# Nanobody mutations against a bacterial thymidylate kinase

The target is a bacterial thymidylate kinase.

Target sequence: MPPVGRGVRRATPVPDVREAPAESTARRGRLVTLEGIDGCGKSTQAALLADHLEASGHEVVCLREPGGTAVSEKIRQLLLDPVNDEMADECELLLYEASRAQLVRQVIEPALERGAVVVCDRYFDSTYAYQHGGRGLDRTLVERCNELGSCGRRPDVTLVFDLDPTVAFARATQGGRDRLEGAGLRFQERVRASYLDLAAKEPARVRVIDATGSADEVGRRALLVLADVLR

Starting nanobody (VHH), numbered sequentially along the chain: QVQLVESGGGMVQPGGSLRLSCAASGFTISSDSLSWVRRAPGKGPEWVSTIEGDTGETNYADSVKGRFTISRDNAKNTLYLQMNSLKPEDTALYYCAALNFYFGRRHWGQGTQVTVSS

Computed backbone of the complex, before any changes:
């Protein structure tokens, strides 16, 4: 085994991790997250925003939670299979956080390091709104789990697409309900309220978007907020 | 390996119809949100339609609403776009995309050309 102090370490072409990043300050990566109750149109808005950002010259990485890696897709199947109706609330929380931790380390961090804009359909604010707001798990514990599951990666901006739960619920047309939708309208009302609470607590980061109207109308509102934040 | 392969494009007269298909392999489309995006000559990408994975809700760009219908067949793992009352401004290369890193920036595949002209 070669001695630790020999010049091979000093002669390697690989830079020390403590070297200042060259030219990265002008192309800092940004984490943009999309939130809202089920049926508010987040995926449609993610597609619209991604197209706009790409047309503006950004590298864009589009993700959705749970999922986004091979491991996280397996976790997604456990969470979304309605047969798993015996799942404890704590188990559900930990599975969301496990999926997120893998996604952050494997995909989000590398994308941010190369200066990409990451558009993520749901992130740790979903866990706050659904597991704390909806299920009633302790707020402080959920927030600590979010610190672990996010690996310390906070969104630069979170767009909350706000829509009346009765309107959102009525729009289902295909696909079975997942376990989360099966909890009913009162659950979605608590989730909505929790998102609005987050926006009140962190108004610079958590921005509420009126999700009424056409997808193009909602997209224009979201783009105005995003353009202001990504300056 | 994850792939999305578009087909069903062609030449059609104004007022005509086409049905585009997007065959998926390497993942199951039933729980994912899927989109159609088009790129006209000399223009950037334009979002056309999305089917939401969790609710099955469909959404359309204002320019196509009422004329186009997005759908999926989970048994065939295939996304569709039924395009009716086609106009010359619908001429574009049409792509399908999924919202997942495995597909890159949602412009995965080569697309299928739709040309609407007299």
């Amino acid at each position: 085994m070669p001695p630790v102090g020999r010049g091979v370490r000093r002669a390697t072409p690989v830079p020390d991790v403590r070297e200042a990043p060259a030219e990265s300050t002008a192309r800092r990566g940004r984490l943009v997250t999309l939130e809202g109750i089920d049926g508010c149109g987040k995926s449609t808005q993610a597609a619209l925003l991604a197209d706009h950002l790409e047309a503006s010259g950004h590298e864009v990485v589009c993700l959705r939670e749970p999922g986004g890696t091979a491991v996280s897709e397996k976790i997604r199947q456990l969470l979304l299979d309605p047969v798993n109706d015996e799942m404890a609330d704590e188990c559900e929380l930990l599975l969301y956080e496990a999926s997120r931790a893998q996604l952050v380390r494997q995909v989000i961090e590398p994308a941010l390091e190369r200066g990409a804009v990451v558009v993520c359909d749901r992130y740790f604010d979903s866990t706050y709104a659904y597991q704390h707001g909806g299920r009633g798990l302790d707020r402080t514990l959920v927030e600590r789990c979010n610190e672990l599951g996010s690996c310390g990666r906070r969104p630069d901006v979170t767009l909350v697409f706000d829509l009346d739960p009765t309107v959102a619920f009525a729009r289902a047309t295909q696909g079975g309900r997942d376990r989360l939708e099966g909890a009913g309208l009162r659950f979605q009302e608590r989730v909505r309220a929790s998102y609005l609470d987050l926006a009140a607590k962190e108004p610079a980061r958590v921005r509420v978007i009126d999700a009424t109207g056409s997808a193009d109308e909602v997209g224009r509102r979201a783009l105005l907020v995003l353009a202001d934040v990504l300056r | 390996q994850v792939q999305l392969v578009e087909s069903g494009g062609g030449m059609v007269q104004p007022g005509g119809s086409l049905r585009l298909s997007c065959a998926a392999s390497g993942f199951t489309i039933s729980s994912d949100s899927l989109s159609w995006v088009r790129r006209a000559p000399g223009k950037g990408p334009e979002w056309v339609s999305t089917i939401e994975g969790d609710t099955g809700e469909t959404n359309y760009a204002d320019s196509v609403k009422g004329r186009f219908t997005i759908s999926r067949d989970n048994a065939k793992n295939t996304l569709y776009l039924q395009m009716n009352s086609l106009k010359p401004e619908d001429t574009a290369l049409y792509y399908c995309a999924a919202l997942n890193f495995y597909f890159g920036r949602r412009h995965w595949g080569q697309g299928t050309q739709v040309t609407v002209s007299s």

All structures and effects on binding here are computed predictions, not measurements.

## 1. F101Y

F101Y adds a hydroxyl to a ring in the binder's CDR3 that only grazes target G68. With this mutation, binding is expected to decrease relative to the starting design, which serves as the baseline.

The candidate has no reliable placement on the target, so there are no contacts to explain the drop. The baseline is unchanged.

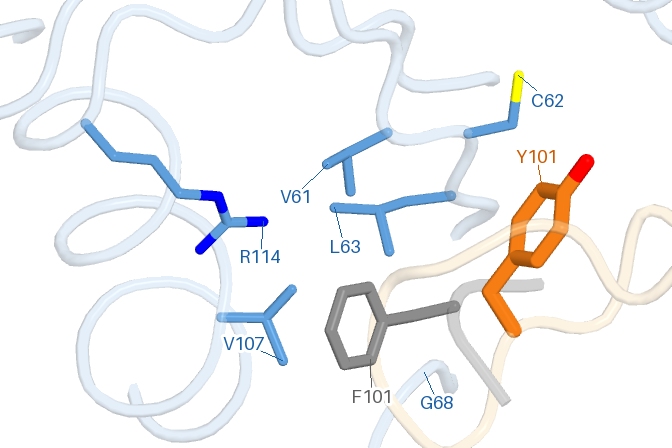
F101Y near target C62, L63 and G68, with the old side chain gray, the new one orange and target residues blue. Throughout, dashed lines are the polar contacts of just the one model drawn; the discussion ignores those that don't recur across predictions.

## 2. E57R/G104S

In CDR2, binder E57 lies against target R171 and forms a salt bridge with it, while G104 in CDR3 brushes target C62. Carrying E57R/G104S, the binder is predicted to attach far more firmly, and this candidate becomes the baseline.

R57 still rests against R171 despite their shared charge, and S104 lightly meets target V61. Binder L99 gains contact with target A47, while binder E52 loses its hold on target S43 and the T44 backbone. Trading a salt bridge for like charges does not explain a gain, and neither mutation can be credited alone.

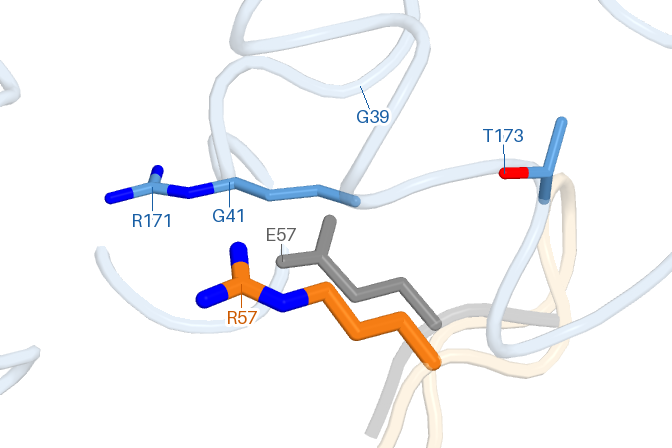
E57R with target G39, G41, R171 and T173.

## 3. N59Q

N59Q lengthens a CDR2 amide that sits against target T44 and hydrogen-bonds to it. For this candidate, the predicted affinity improves, and Q59 joins the baseline.

Q59 stays against T44, though without the hydrogen bond in this model. CDR3 also changes: F101 settles onto target G68, while L99, N100 and Y102 lose packing with target A47, R64 and E73, respectively. The benefit may come from this wider adjustment, since the local contacts offer no clear reason.

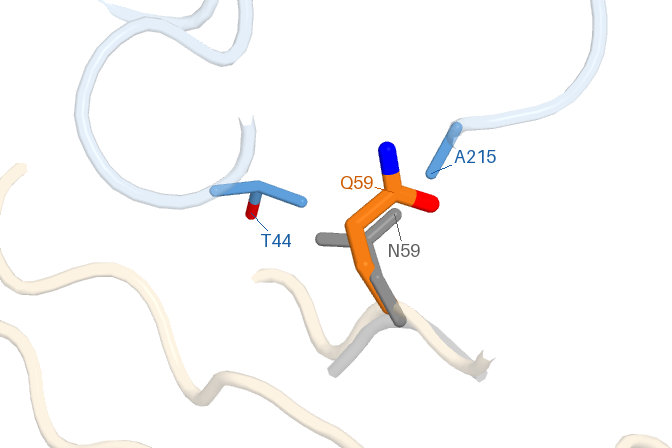
N59Q with target T44 and A215.

## 4. Y102L

Y102L replaces a CDR3 aromatic ring that rests on target A70 with a branched aliphatic group. In this candidate, modelled recognition of the target is poorer than in the baseline.

L102 finds no consistent partner. Leucine probably lacks the reach or flat face needed to meet the helix at A70. Y102 stays.

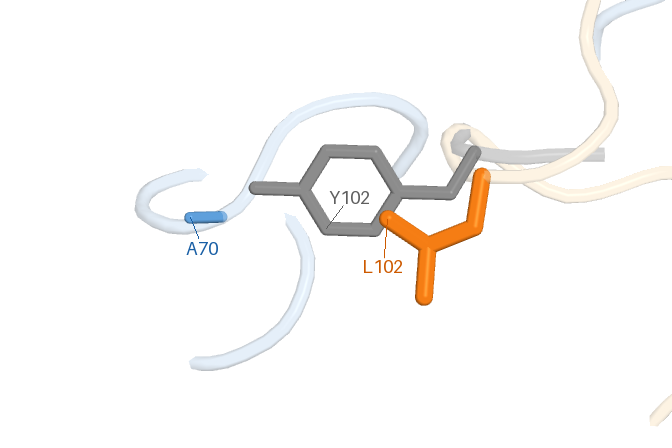
Y102L with target A70.

## 5. D32N

Binder D32, in CDR1, forms salt bridges with target R64 and R76. Once D32N removes its charge, binding is expected to fall far below the baseline.

N32 offers only a hydrogen bond to R64, and the binder shifts on the target. Because the two side chains are nearly the same size, the negative charge is probably what suits these arginines. D32 is kept.

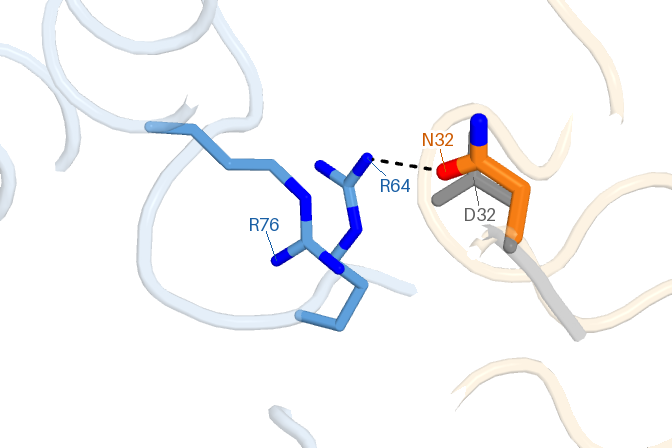
D32N with target R64 and R76.

## 6. D54N

D54N neutralizes a CDR2 aspartate that hydrogen-bonds to the backbone of target G39 and sits near the similarly charged target D38. Carrying it, the binder is predicted to attach far less firmly.

The binder moves, N54 only skims target D178, and binder F101 loses its packing with target G68. The carboxylate's bond to the G39 backbone appears to be worth more than any relief from repulsion by D38. The baseline retains D54.

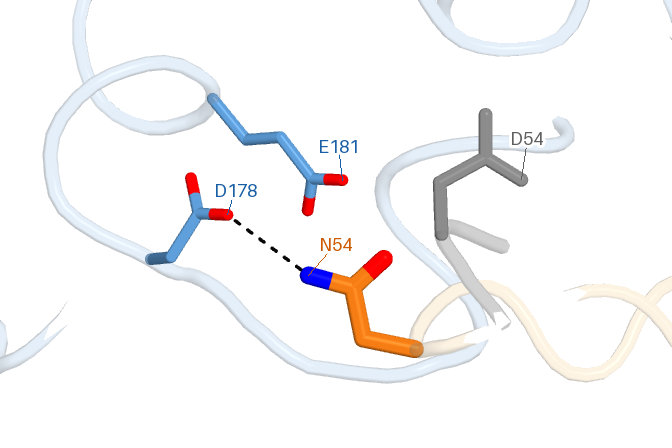
D54N with target D178 and E181, the old binder laid onto the new pose.

## 7. T50H

T50H puts an imidazole ring in CDR2, where a small threonine lies against target T44. For this candidate, the computed affinity declines sharply.

H50 contacts target S43 and T44, hydrogen-bonding to S43 and to the T44 backbone, but the binder is displaced. The larger ring probably makes room for itself at the expense of the overall fit, so added local bonds need not mean a better interface. T50 stays.

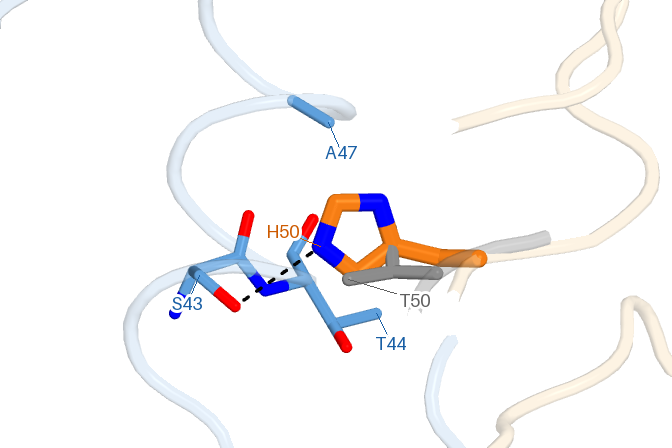
T50H with target S43, T44 and A47.

## 8. F101Y

F101Y returns on a baseline carrying E57R/N59Q/G104S, where binder F101 lies along target G68, T69 and E73. In this candidate, predicted recognition of the target is better, and the mutation is carried forward.

Y101 keeps those contacts and adds target A70. Binder L99 also reaches target L63, and framework W108 gains a hydrogen bond to target E54. The same mutation was unfavorable in candidate 1, where the original ring hardly met the target. The intervening mutations may have seated the loop so that tyrosine now fits.

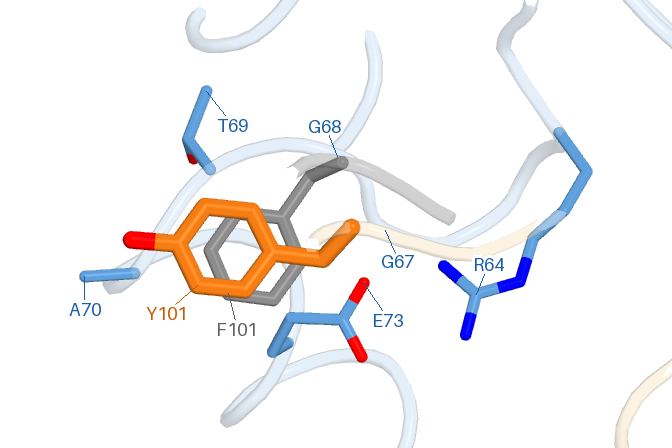
F101Y with target G68, T69, A70 and E73.

## 9. N100S

N100S shortens a CDR3 residue that has only glancing contact with target R64. With this mutation, binding is expected to decrease greatly relative to the new baseline.

S100 brushes target C62 and R64, and the binder changes position. Binder T55 loses its backbone hydrogen bond with target T173, R106 its packing with target A50, and W108 its hydrogen bond to target E54. These scattered losses suggest that asparagine helps shape CDR3 and thereby orient the binder. N100 is retained.

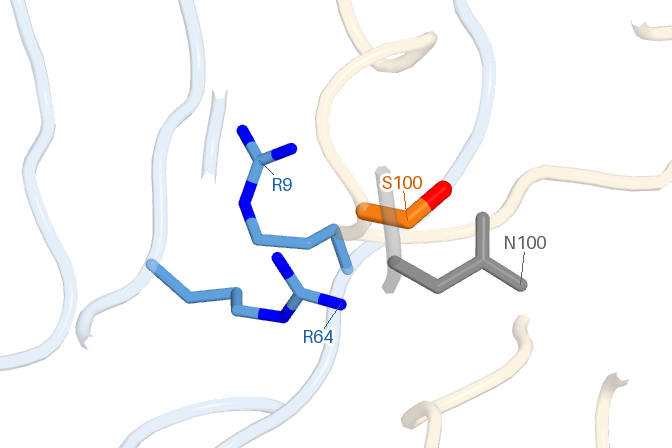
N100S with target R9 and R64.

## 10. T50W

T50W places the largest side chain at the CDR2 position that rests against target T44. Carrying it, the binder is predicted to hold the target far less firmly.

No dependable binding arrangement emerges. Together with T50H, this suggests that there is too little room for a ring beside the T44 helix. The baseline keeps T50.

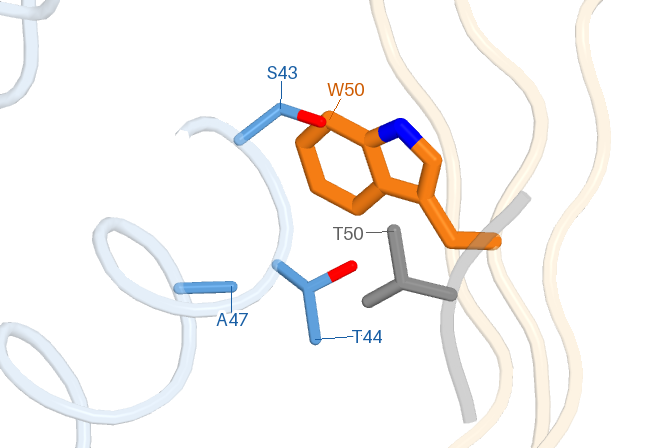
T50W with target S43, T44 and A47.

## 11. R57G

R57G removes a CDR2 side chain that hydrogen-bonds to the backbone of target G39 and lies alongside target R171. For this candidate, the predicted affinity declines steeply.

G57 only grazes target R171 and Q174, and the binder shifts. Binder S31 and E52 gain hydrogen bonds to target R76 and S43, respectively, but framework R39 loses its salt bridge to target E54, and P45 and W47 lose contacts with target D51. Arginine's reach probably helps anchor CDR2, and glycine may also loosen the loop. R57 stays.

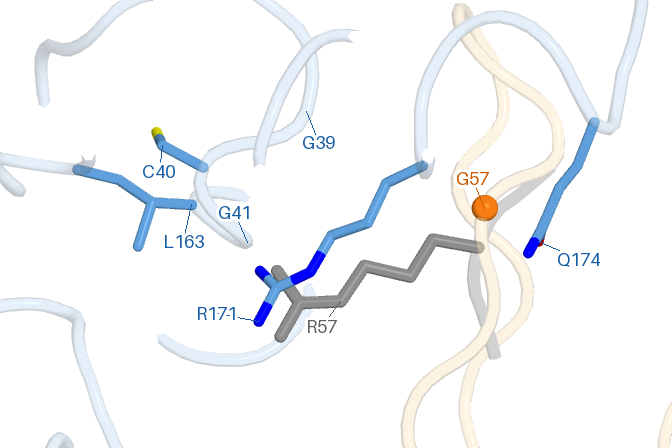
R57G with target G39, R171 and Q174.

## 12. D54W

Binder D54 now hydrogen-bonds to the backbone of target G39 and, through its own backbone, to target R179, with target D38 still nearby. In the D54W candidate, modelled recognition of the target is much poorer.

The binder cannot be placed with confidence. Since both asparagine and tryptophan fare badly here, the site seems to favor a small, negatively charged group. D54 is kept.

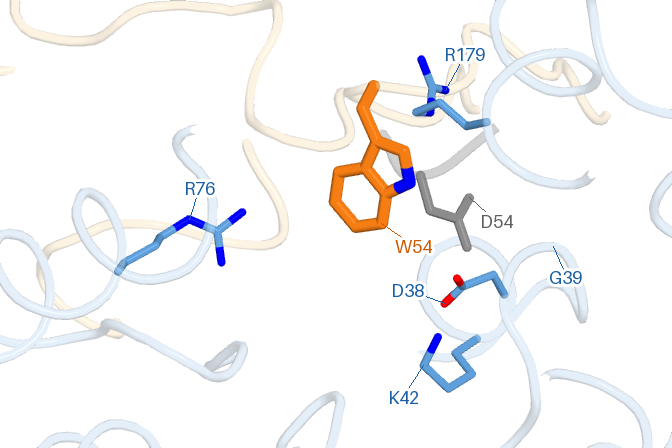
D54W laid onto the earlier design's pose, with target D38, G39, K42, R76 and R179.

## 13. N100T

N100T introduces a branched side chain at the CDR3 position that lightly meets target R64. Once it is included, binding is expected to decrease relative to the baseline.

T100 touches R64 just as lightly, but binder R39 loses its salt bridge with target E54 and binder L99 its contact with target L63. As with serine, the losses lie elsewhere, consistent with a structural role for asparagine. N100 stays.

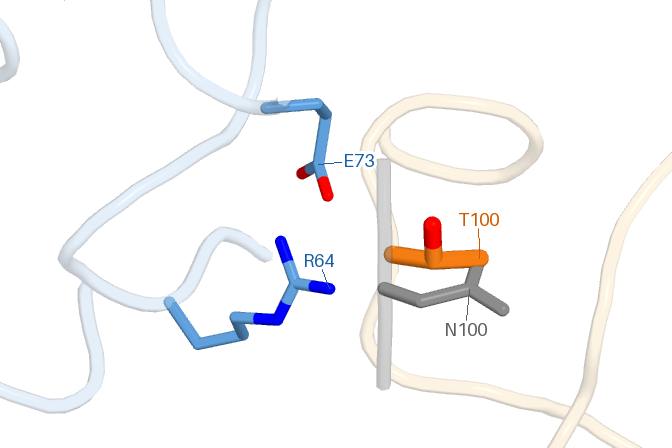
N100T with target R64 and E73.

## 14. R105Y

Binder R105, in CDR3, forms a salt bridge with target E59 while lying near the positive target R114. Carrying R105Y, the binder is predicted to attach much less firmly.

The modelled complex is too uncertain to assign contacts. Tyrosine cannot form the salt bridge, which plausibly matters more than the repulsion from R114. The baseline retains R105.

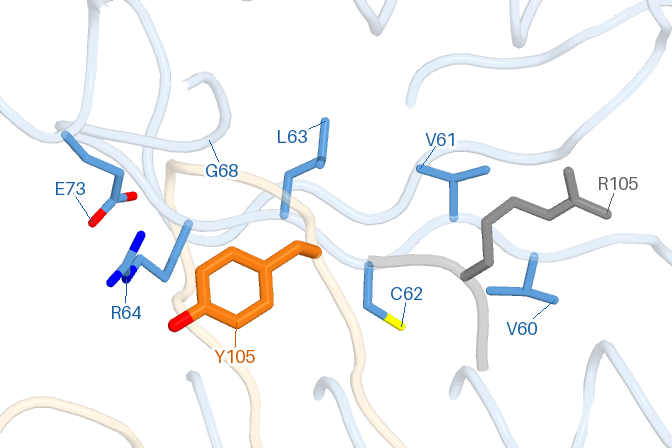
R105Y laid onto the earlier design's pose, with target V60, V61, C62, L63 and R64.

## 15. E52Y

E52Y swaps a CDR2 glutamate that hydrogen-bonds to target T44 for a neutral aromatic residue. For this candidate, the computed affinity drops heavily.

No trustworthy pose is found. The ring may crowd the start of the T44 helix, and helix N-termini generally suit a negative charge, but this candidate cannot separate size from charge. E52 is kept.

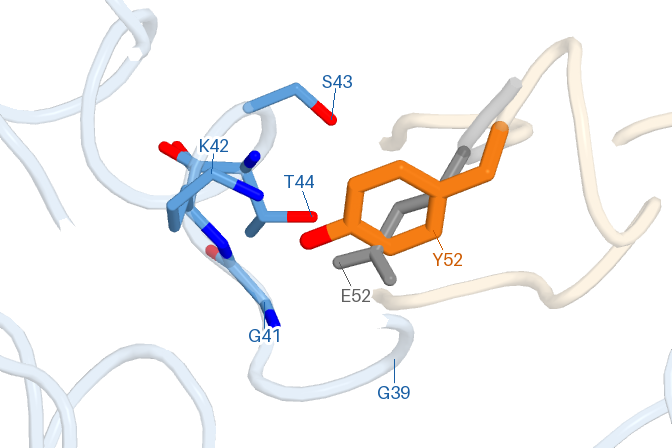
E52Y laid onto the earlier design's pose, with target G39, G41, K42, S43 and T44.

## 16. S35T/G56L

Binder S35 in CDR1 skims target A47, and G56 in CDR2 makes faint contact with target T173. In the S35T/G56L candidate, predicted recognition of the target is about the same as in the baseline.

T35 sits more fully against A47, L56 has no stable partner, and binder T55 loses its backbone hydrogen bond with T173. A gain and a loss may cancel, or both mutations may matter little. Neither is carried forward.

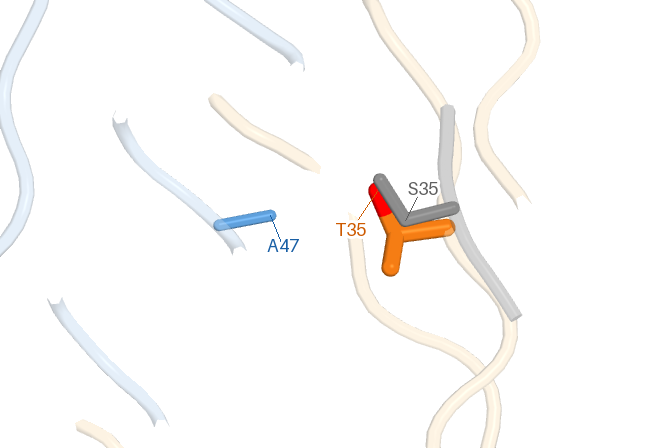
S35T with target A47.

## 17. L99Y

L99Y enlarges a CDR3 leucine nestled among target S43, C62, L63, R64 and D121. With this mutation, binding is expected to decrease greatly relative to the baseline.

Y99 keeps only C62 from that set and picks up target A47, while the backbone bond between binder T55 and target T173 disappears. Tyrosine is probably too long and rigid for the recess that leucine fills. L99 stays.

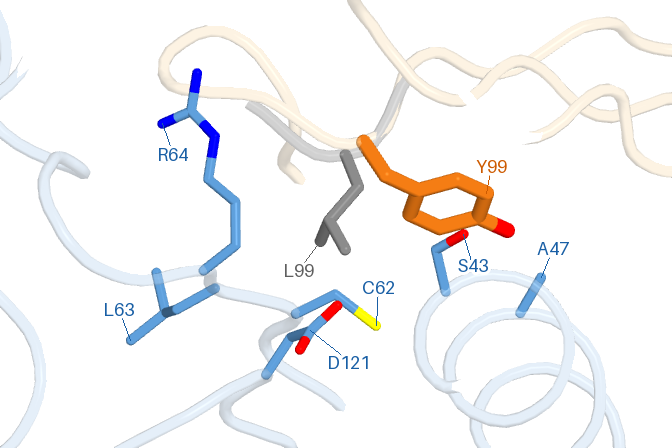
L99Y with target S43, A47, C62, L63, R64 and D121.

## The final design

The best design is candidate 8, which carries E57R/N59Q/F101Y/G104S. It is predicted to bind far better than the starting nanobody, and its interface is modelled with confidence.

Final sequence: QVQLVESGGGMVQPGGSLRLSCAASGFTISSDSLSWVRRAPGKGPEWVSTIEGDTGRTQYADSVKGRFTISRDNAKNTLYLQMNSLKPEDTALYYCAALNYYFSRRHWGQGTQVTVSS

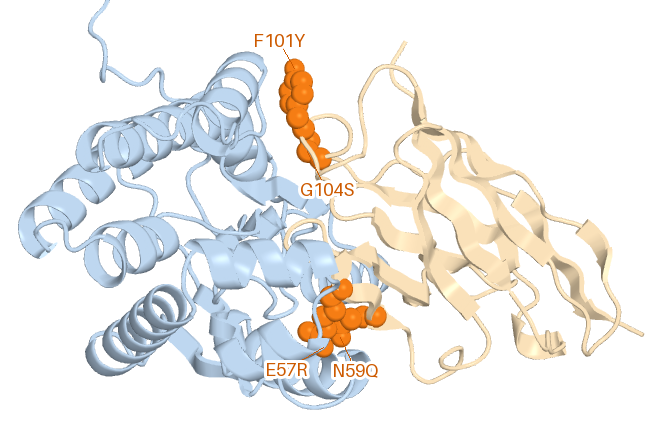
The whole final complex, with the target pale blue, the binder pale orange and the side chains that differ from the start as orange spheres.

## What this target wants from a binder

Around the target's D38–T44 segment, the predictions favor a polar CDR2: a small T50 against T44, acidic E52 hydrogen-bonding to T44, and acidic D54 at the G39 backbone. Glutamine is preferred to asparagine at binder position 59, where in the final model it bonds to T44 and reaches target A215. The long R57 meets target G39 and R171. It arrived together with S104, whose backbone pairs with that of target C62, so their shares of that gain are unresolved.

In CDR3, the predictions favor leucine at 99 against the target's C62–R64 strand, asparagine at 100 despite its slight contact, and tyrosine over leucine at 102. Tyrosine at 101 helps in the background where the ring already lies along target G68, T69 and E73.

Complementary charges support the modelled interface: binder D32 pairs with target R64, R105 with target E59, R106 with target D51 and E54, and R39 with E54. Framework P45, W47 and W108 lie along the target's T44–E54 helix, and D62 meets target S214 and D216, although no mutation tests the framework or R106.

The predictions argue against placing aromatic rings at binder positions 50, 52, 54, 99 and 105, neutralizing D32 or D54, and reducing R57 to glycine. A nearby like charge or a faint contact is not enough reason to replace a residue here, and changes that shift the whole binder are predicted to weaken binding even when they add hydrogen bonds.